The starting design is an antibody Fv modelled against a DUF3006 domain-containing protein from Clostridium. Its heavy-chain loops lie across the target's strands and an adjacent helix, while both chains enclose the C-terminal tail. All structures and binding effects described here are computed predictions, not experimental observations.

Target: MIIIDRFEEEYAVCEKEDMEMVNIPIMYLPKGVKEGDCMDLVNDKYIINNKETEKLKKEIEKLTNNMWI

Starting design: VH: QVQLQQSGAELVKPGASVKLSCKASGYGFYYSILHWVKQRPGQGLEWIGEIINSKNTINYNQIFEGKATLTVDKSSTTAYLQLSSLTSEDSAVYYCARISLRYRTMNYWGQGTSVTVSS VL: DIVMTQSPSSLTVTAGEKVTMTCKSSQSLLYDDDGKYRLTWYQQIPGQPPKLLIYWASNRFSGVPDRFTGSGSGTDFTLTISSVQAEDLAVYYCQNKHGGHVTFGVGTKLELK

Numbering is sequential along each chain, and residues without a chain label belong to the target. Heavy-chain Tyr30 lies against Asp5, Glu35 and Gly36, heavy-chain Tyr31 reaches Leu56 and Ile60, and heavy-chain Leu101 rests along the helix. Trp68 sits between the variable domains. Each mutant is compared with the parent sequence, the best design so far, and its substitutions are discarded unless stated otherwise.

The affinity of heavy-chain Y30R + light-chain F61Y is estimated to be far below that of the parent sequence. The arginine only grazes Glu35, giving up the tyrosine's packing and backbone hydrogen bond to Asp5. The new light-chain tyrosine finds Met19, but the pose shifts and Trp68 loses some support.

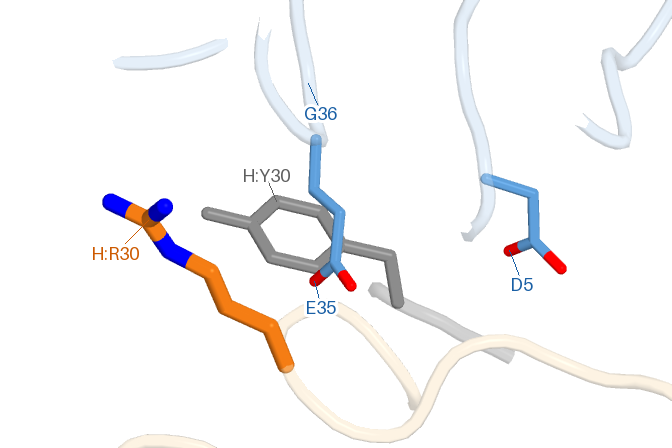
Heavy-chain Y30R beside Asp5, Glu35 and Gly36, with the old side chain gray, the new one orange and target residues blue. Here and below, any dashes link polar atoms that lie close in one sampled model; a bond that most other predictions lack is treated as absent in the text.

With heavy-chain Y31R + N107D, the binder is predicted to grip much less well. No reliable pose emerges, so the new contacts are unknown. Placing a charge where the tyrosine met Leu56 and Ile60 may be costly.

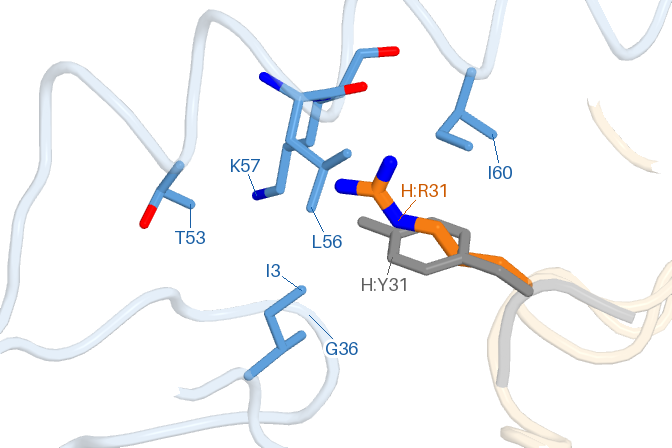
Heavy-chain Y31R, overlaid on the earlier pose, near Gly36, Leu56 and Ile60.

In mutant heavy-chain Y27F + Y31W, predicted binding is diminished. The phenylalanine, like its predecessor, only brushes Met19 and Met21. The tryptophan keeps Leu56 and Ile60 but loses Gly36, and heavy-chain Leu101 leaves Leu63, suggesting that the larger ring fits awkwardly in this setting.

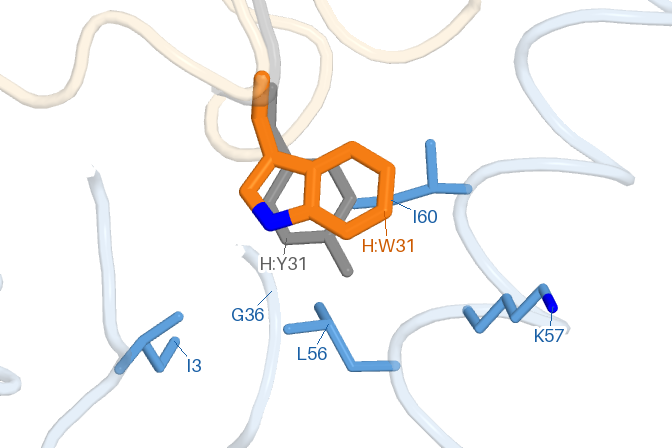
Heavy-chain Y31W with Gly36, Leu56 and Ile60.

With heavy-chain S54L + N107K, computed binding comes out weaker. Both replace marginal contacts with packing, the leucine against Ile60 and Glu61 and the lysine against Trp68. Light-chain Phe104 loses Trp68, but the contacts do not readily explain the decline.

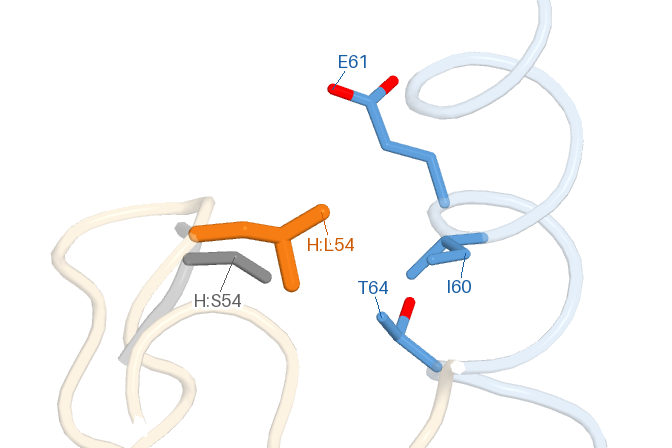
Heavy-chain S54L near Ile60, Glu61 and Thr64.

Heavy-chain Y31L + H35N is expected to hinder binding severely. In a different pose, the leucine meets Ile3 and Asp5 instead of the helix, and the asparagine lacks the histidine's contact with Trp68. Removing both rings probably loosens separate anchors at once.

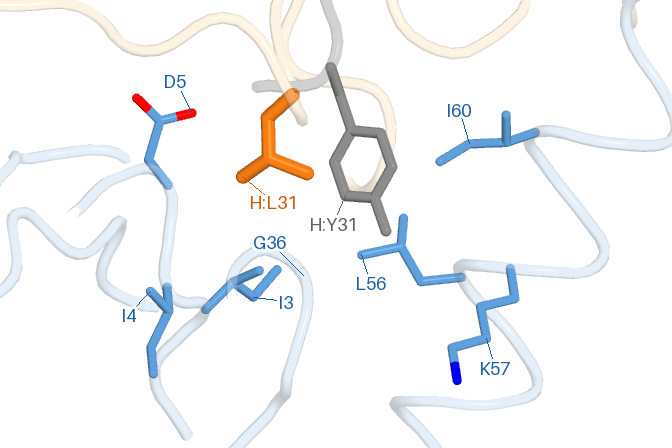
Heavy-chain Y31L with Ile3, Asp5, Leu56 and Ile60.

The affinity of heavy-chain H35W + light-chain V102Y is estimated to be lower than the parent's. Both original residues pack against Trp68. Their replacements turn to Ile69, the tyrosine hydrogen-bonding to its backbone, and framework contacts with Trp68 also disappear. The larger rings plausibly crowd its pocket.

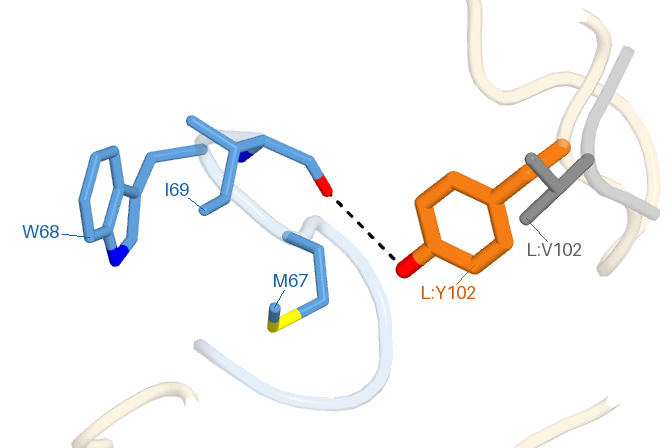
Light-chain V102Y beside Met67, Trp68 and Ile69.

With heavy-chain Y31Q + L101Q, the modelled grip is poorer. The pose changes: heavy-chain Gln31 hydrogen-bonds to the Glu35 backbone, and heavy-chain Gln101 to Asp5 and Glu15. These polar contacts apparently fail to repay the packing lost along the helix.

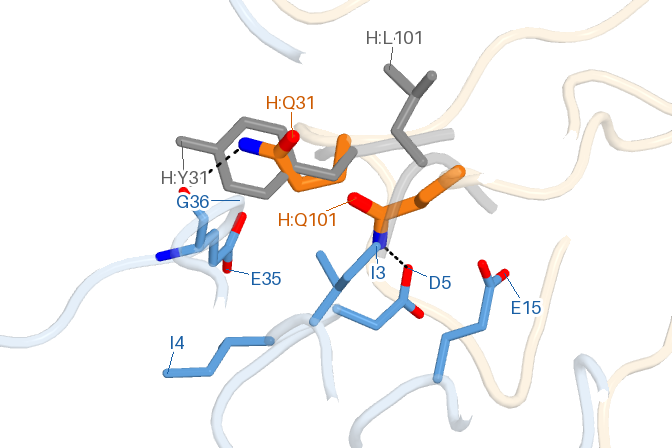
Heavy-chain Y31Q + L101Q, with the old binder overlaid on the new pose, near Asp5, Glu15 and Glu35.

In mutant heavy-chain L101H + light-chain W56D, predicted binding is roughly preserved, and the parent stays. The histidine touches only Leu56, replacing the leucine's broad helix contact, and the aspartate loses Ile69. As the pose shifts, heavy-chain Tyr31 gains Ile3 and a hydrogen bond to the Gly36 backbone, which may offset the losses.

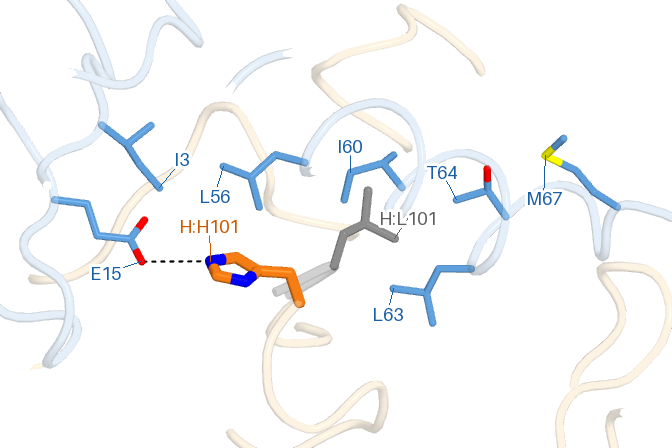
Heavy-chain L101H with Leu56, Ile60, Leu63 and Met67.

With heavy-chain Y31W + L101G, computed binding comes out stronger, and this mutant becomes the parent sequence. The glycine hardly touches the helix, but the tryptophan adds Ile3, Lys57 and a hydrogen bond to the Gly36 backbone, while heavy-chain Ile33 reaches Ile60 and Leu63. Since this tryptophan fared worse in a mutant retaining the leucine, the vacated space may let neighboring residues settle closer.

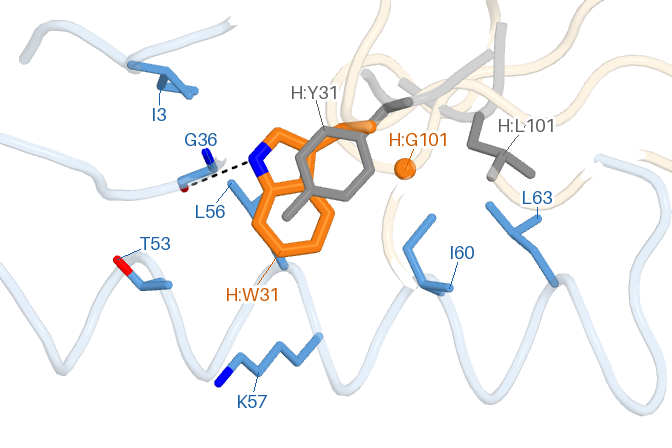
Heavy-chain Y31W + L101G with Ile3, Gly36, Leu56, Lys57, Ile60 and Leu63.

Heavy-chain Y30R + W31Y is predicted to hinder binding greatly. The parent's rings span Asp5, Glu35, Gly36 and the helix, whereas the mutant has no dependable pose. Suspicion falls on the arginine, which also featured in an earlier large decline.

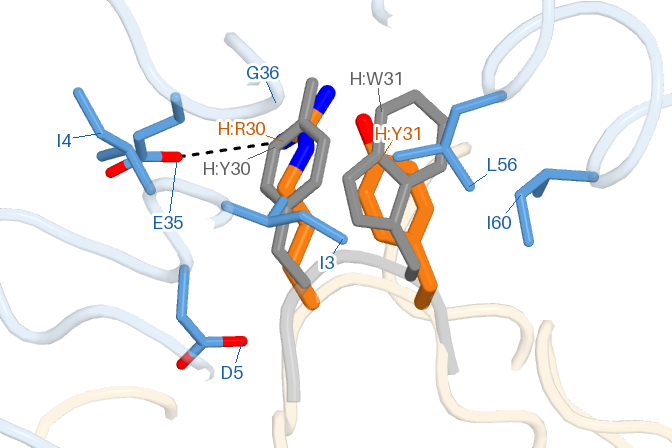
Heavy-chain Y30R + W31Y near Asp5, Glu35, Gly36 and Ile60.

The affinity of heavy-chain R104L + light-chain D33H is estimated to fall below the parent's. The leucine packs against Leu63 but forfeits the arginine's salt bridge to Glu59 and contact with Ile69, probably outweighing any relief of repulsion from Lys62. The histidine loses only a glancing contact with Lys62.

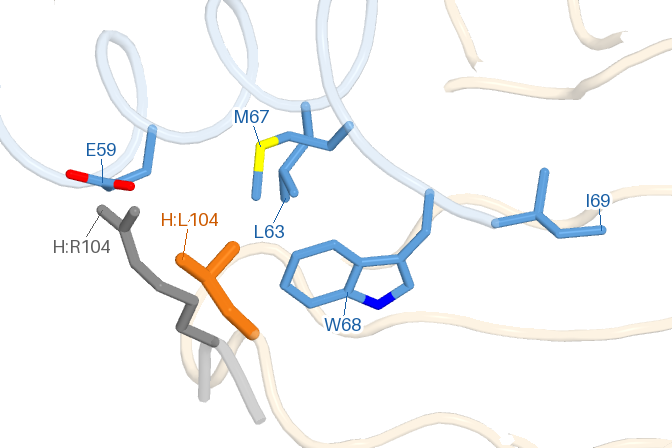
Heavy-chain R104L with Glu59, Leu63 and Ile69.

With heavy-chain Y30R + G101I, the predicted grip is far worse. Here the arginine keeps the tyrosine's packing and forms a salt bridge with Glu35, while the isoleucine meets Ile60 and Leu63. However, the pose shifts, and hydrogen bonds to Glu15 and the backbones of Glu35 and Gly36 disappear. A complementary charge seems insufficient when the surrounding loop is displaced.

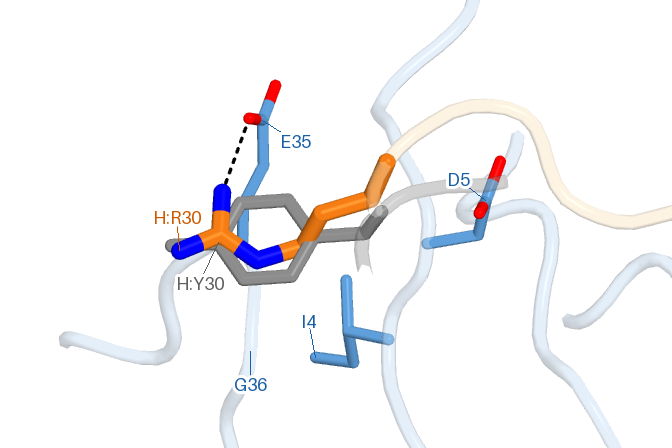
Heavy-chain Y30R beside Asp5, Glu35 and Gly36.

In mutant heavy-chain Y30I + light-chain G100S, modelled binding is sharply diminished. The isoleucine holds Asp5 but loses Glu35 and Gly36. The serine loses the glycine's backbone hydrogen bond with Asn65, perhaps because that loop needs a conformation easier for glycine to adopt.

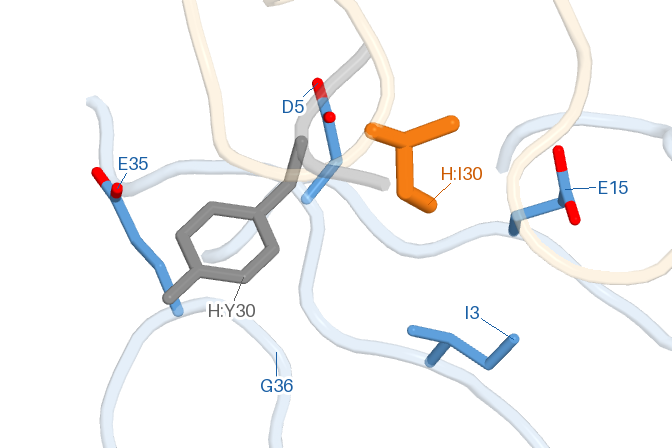
Heavy-chain Y30I with Asp5, Glu35 and Gly36.

With heavy-chain W31Y + light-chain Q95M, computed binding comes out weaker. The tyrosine keeps all the tryptophan's partners except Lys57. The methionine abandons Trp68 and only skims Met67, making the disturbed tail pocket the likelier cause.

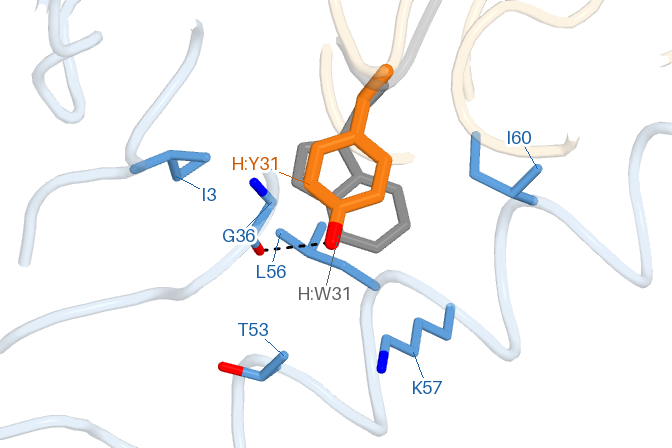
Heavy-chain W31Y with Ile3, Gly36, Leu56, Lys57 and Ile60.

Heavy-chain G28S + I33Y is expected to hinder binding considerably. In the parent, the glycine's backbone bonds to Glu15 and the isoleucine packs against Ile60 and Leu63. Added bulk may be unwelcome at either site, but without a trustworthy pose this remains conjecture.

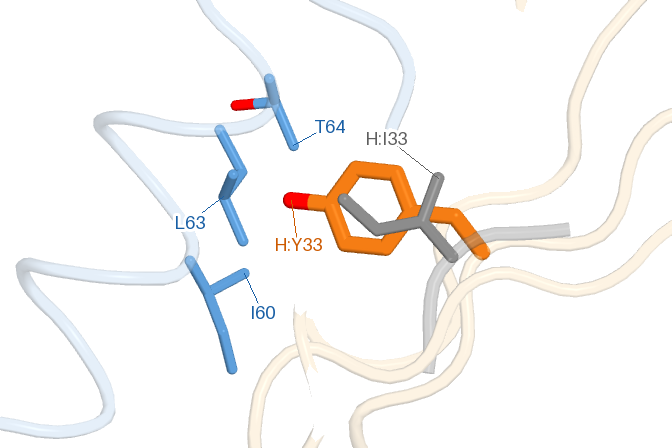
Heavy-chain I33Y near Ile60, Leu63 and Thr64.

The affinity of heavy-chain W31Y + M106K is estimated to be higher, and this mutant becomes the parent sequence. The tyrosine again gives up only Lys57, and the lysine packs against Met19 as the methionine did, presumably through its aliphatic stem. Elsewhere, heavy-chain Asn107 gains Ile69 and light-chain Lys97 gains Trp68. Positive charge may suit this acidic target, although the new lysine forms no salt bridge and neither substitution is tested alone.

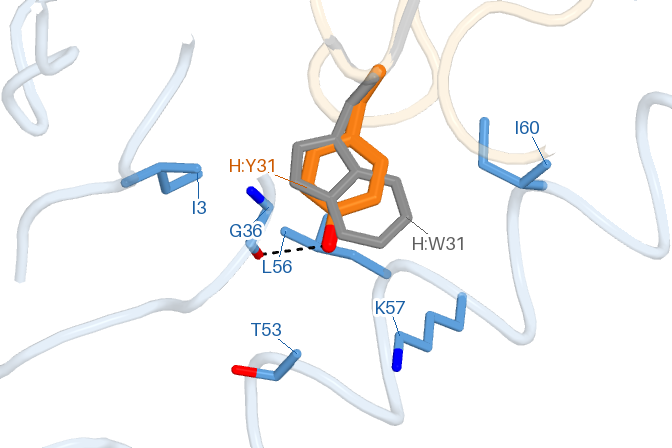
Heavy-chain W31Y beside Ile3, Gly36, Leu56 and Ile60.

With heavy-chain F29N + light-chain R38Y, the binder is predicted to grip less well. The asparagine retains the backbone bond to Asp5. The tyrosine keeps the packing on Asn66 and Met67 but lacks the arginine's hydrogen bond to the Asn66 backbone. Heavy-chain Tyr103 also releases Glu15, so lost polar contacts may be responsible.

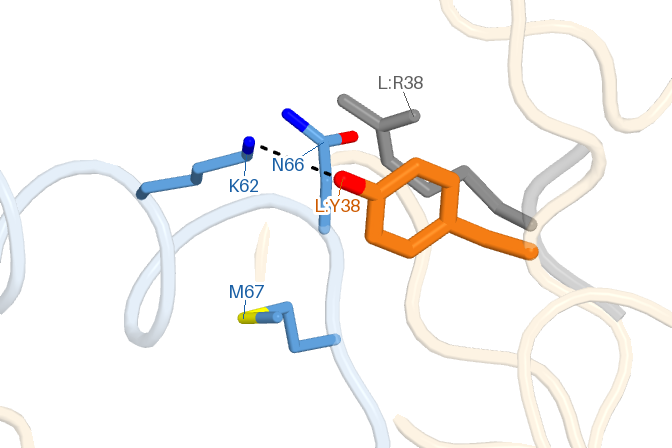
Light-chain R38Y with Lys62, Asn66 and Met67.

In mutant heavy-chain Y30L + light-chain Y55H, predicted binding is diminished. The leucine keeps Asp5 and packs against Glu35, but loses Gly36 and the hydrogen bond to the Glu35 backbone. The histidine lets go of Ile69. New hydrogen bonds to the Lys16 and Met19 backbones apparently do not compensate.

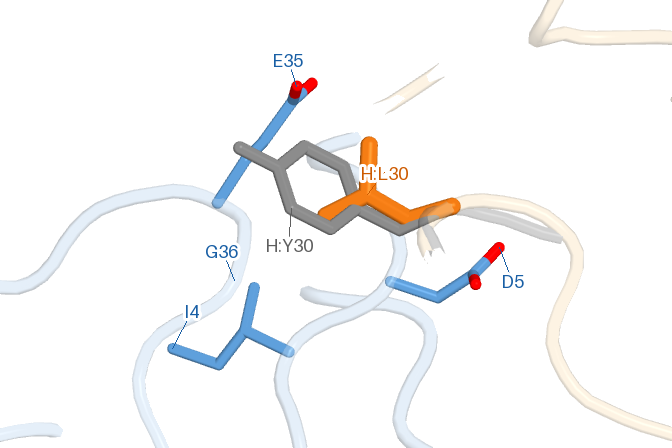
Heavy-chain Y30L with Asp5, Glu35 and Gly36.

The best design overall carries heavy-chain L101G + M106K, with heavy-chain Tyr31 restored. Its interface is confidently modelled, and its predicted binding is far better than that of the starting design.

Final design: VH: QVQLQQSGAELVKPGASVKLSCKASGYGFYYSILHWVKQRPGQGLEWIGEIINSKNTINYNQIFEGKATLTVDKSSTTAYLQLSSLTSEDSAVYYCARISGRYRTKNYWGQGTSVTVSS VL: DIVMTQSPSSLTVTAGEKVTMTCKSSQSLLYDDDGKYRLTWYQQIPGQPPKLLIYWASNRFSGVPDRFTGSGSGTDFTLTISSVQAEDLAVYYCQNKHGGHVTFGVGTKLELK

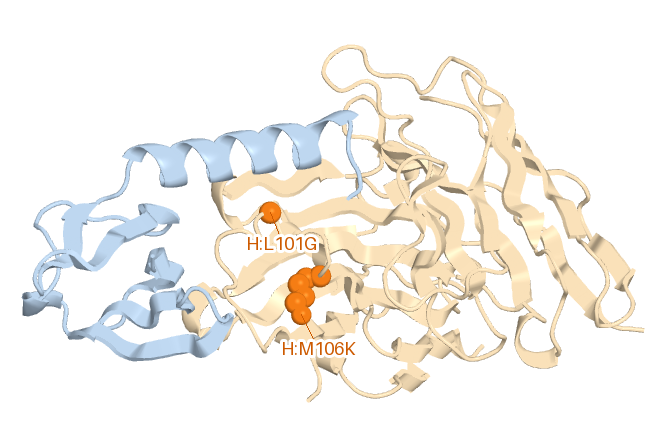
The final complex, with the target pale blue, the binder pale orange and side chains that differ from the start as orange spheres.

For this target, the predictions favor adjacent aromatic residues in the first heavy-chain loop. Heavy-chain Tyr30 covers Asp5, Glu35 and Gly36, and every mutant placing arginine, isoleucine or leucine there fares worse. Heavy-chain position 31 suits tyrosine or, depending on its neighbors, tryptophan, bridging Ile3 and Gly36 to Leu56 and Ile60. Along the helix, the favored arrangement pairs glycine at heavy-chain position 101 with isoleucine at heavy-chain position 33.

Around this core, the predictions favor heavy-chain Arg102 and Tyr103 at Glu15, heavy-chain Arg104 at Glu59, and heavy-chain Lys106 against Met19. The tail is best held with heavy-chain His35 and light-chain Tyr42, Gln95 and Val102 around Trp68, and light-chain Arg38 and Gly100 bonding to the preceding backbone. Because substitutions come in pairs, individual assignments remain inferences, but the models argue against crowding the Trp68 pocket, removing the aromatic anchors, or trading established hydrogen bonds and salt bridges for extra hydrophobic contact.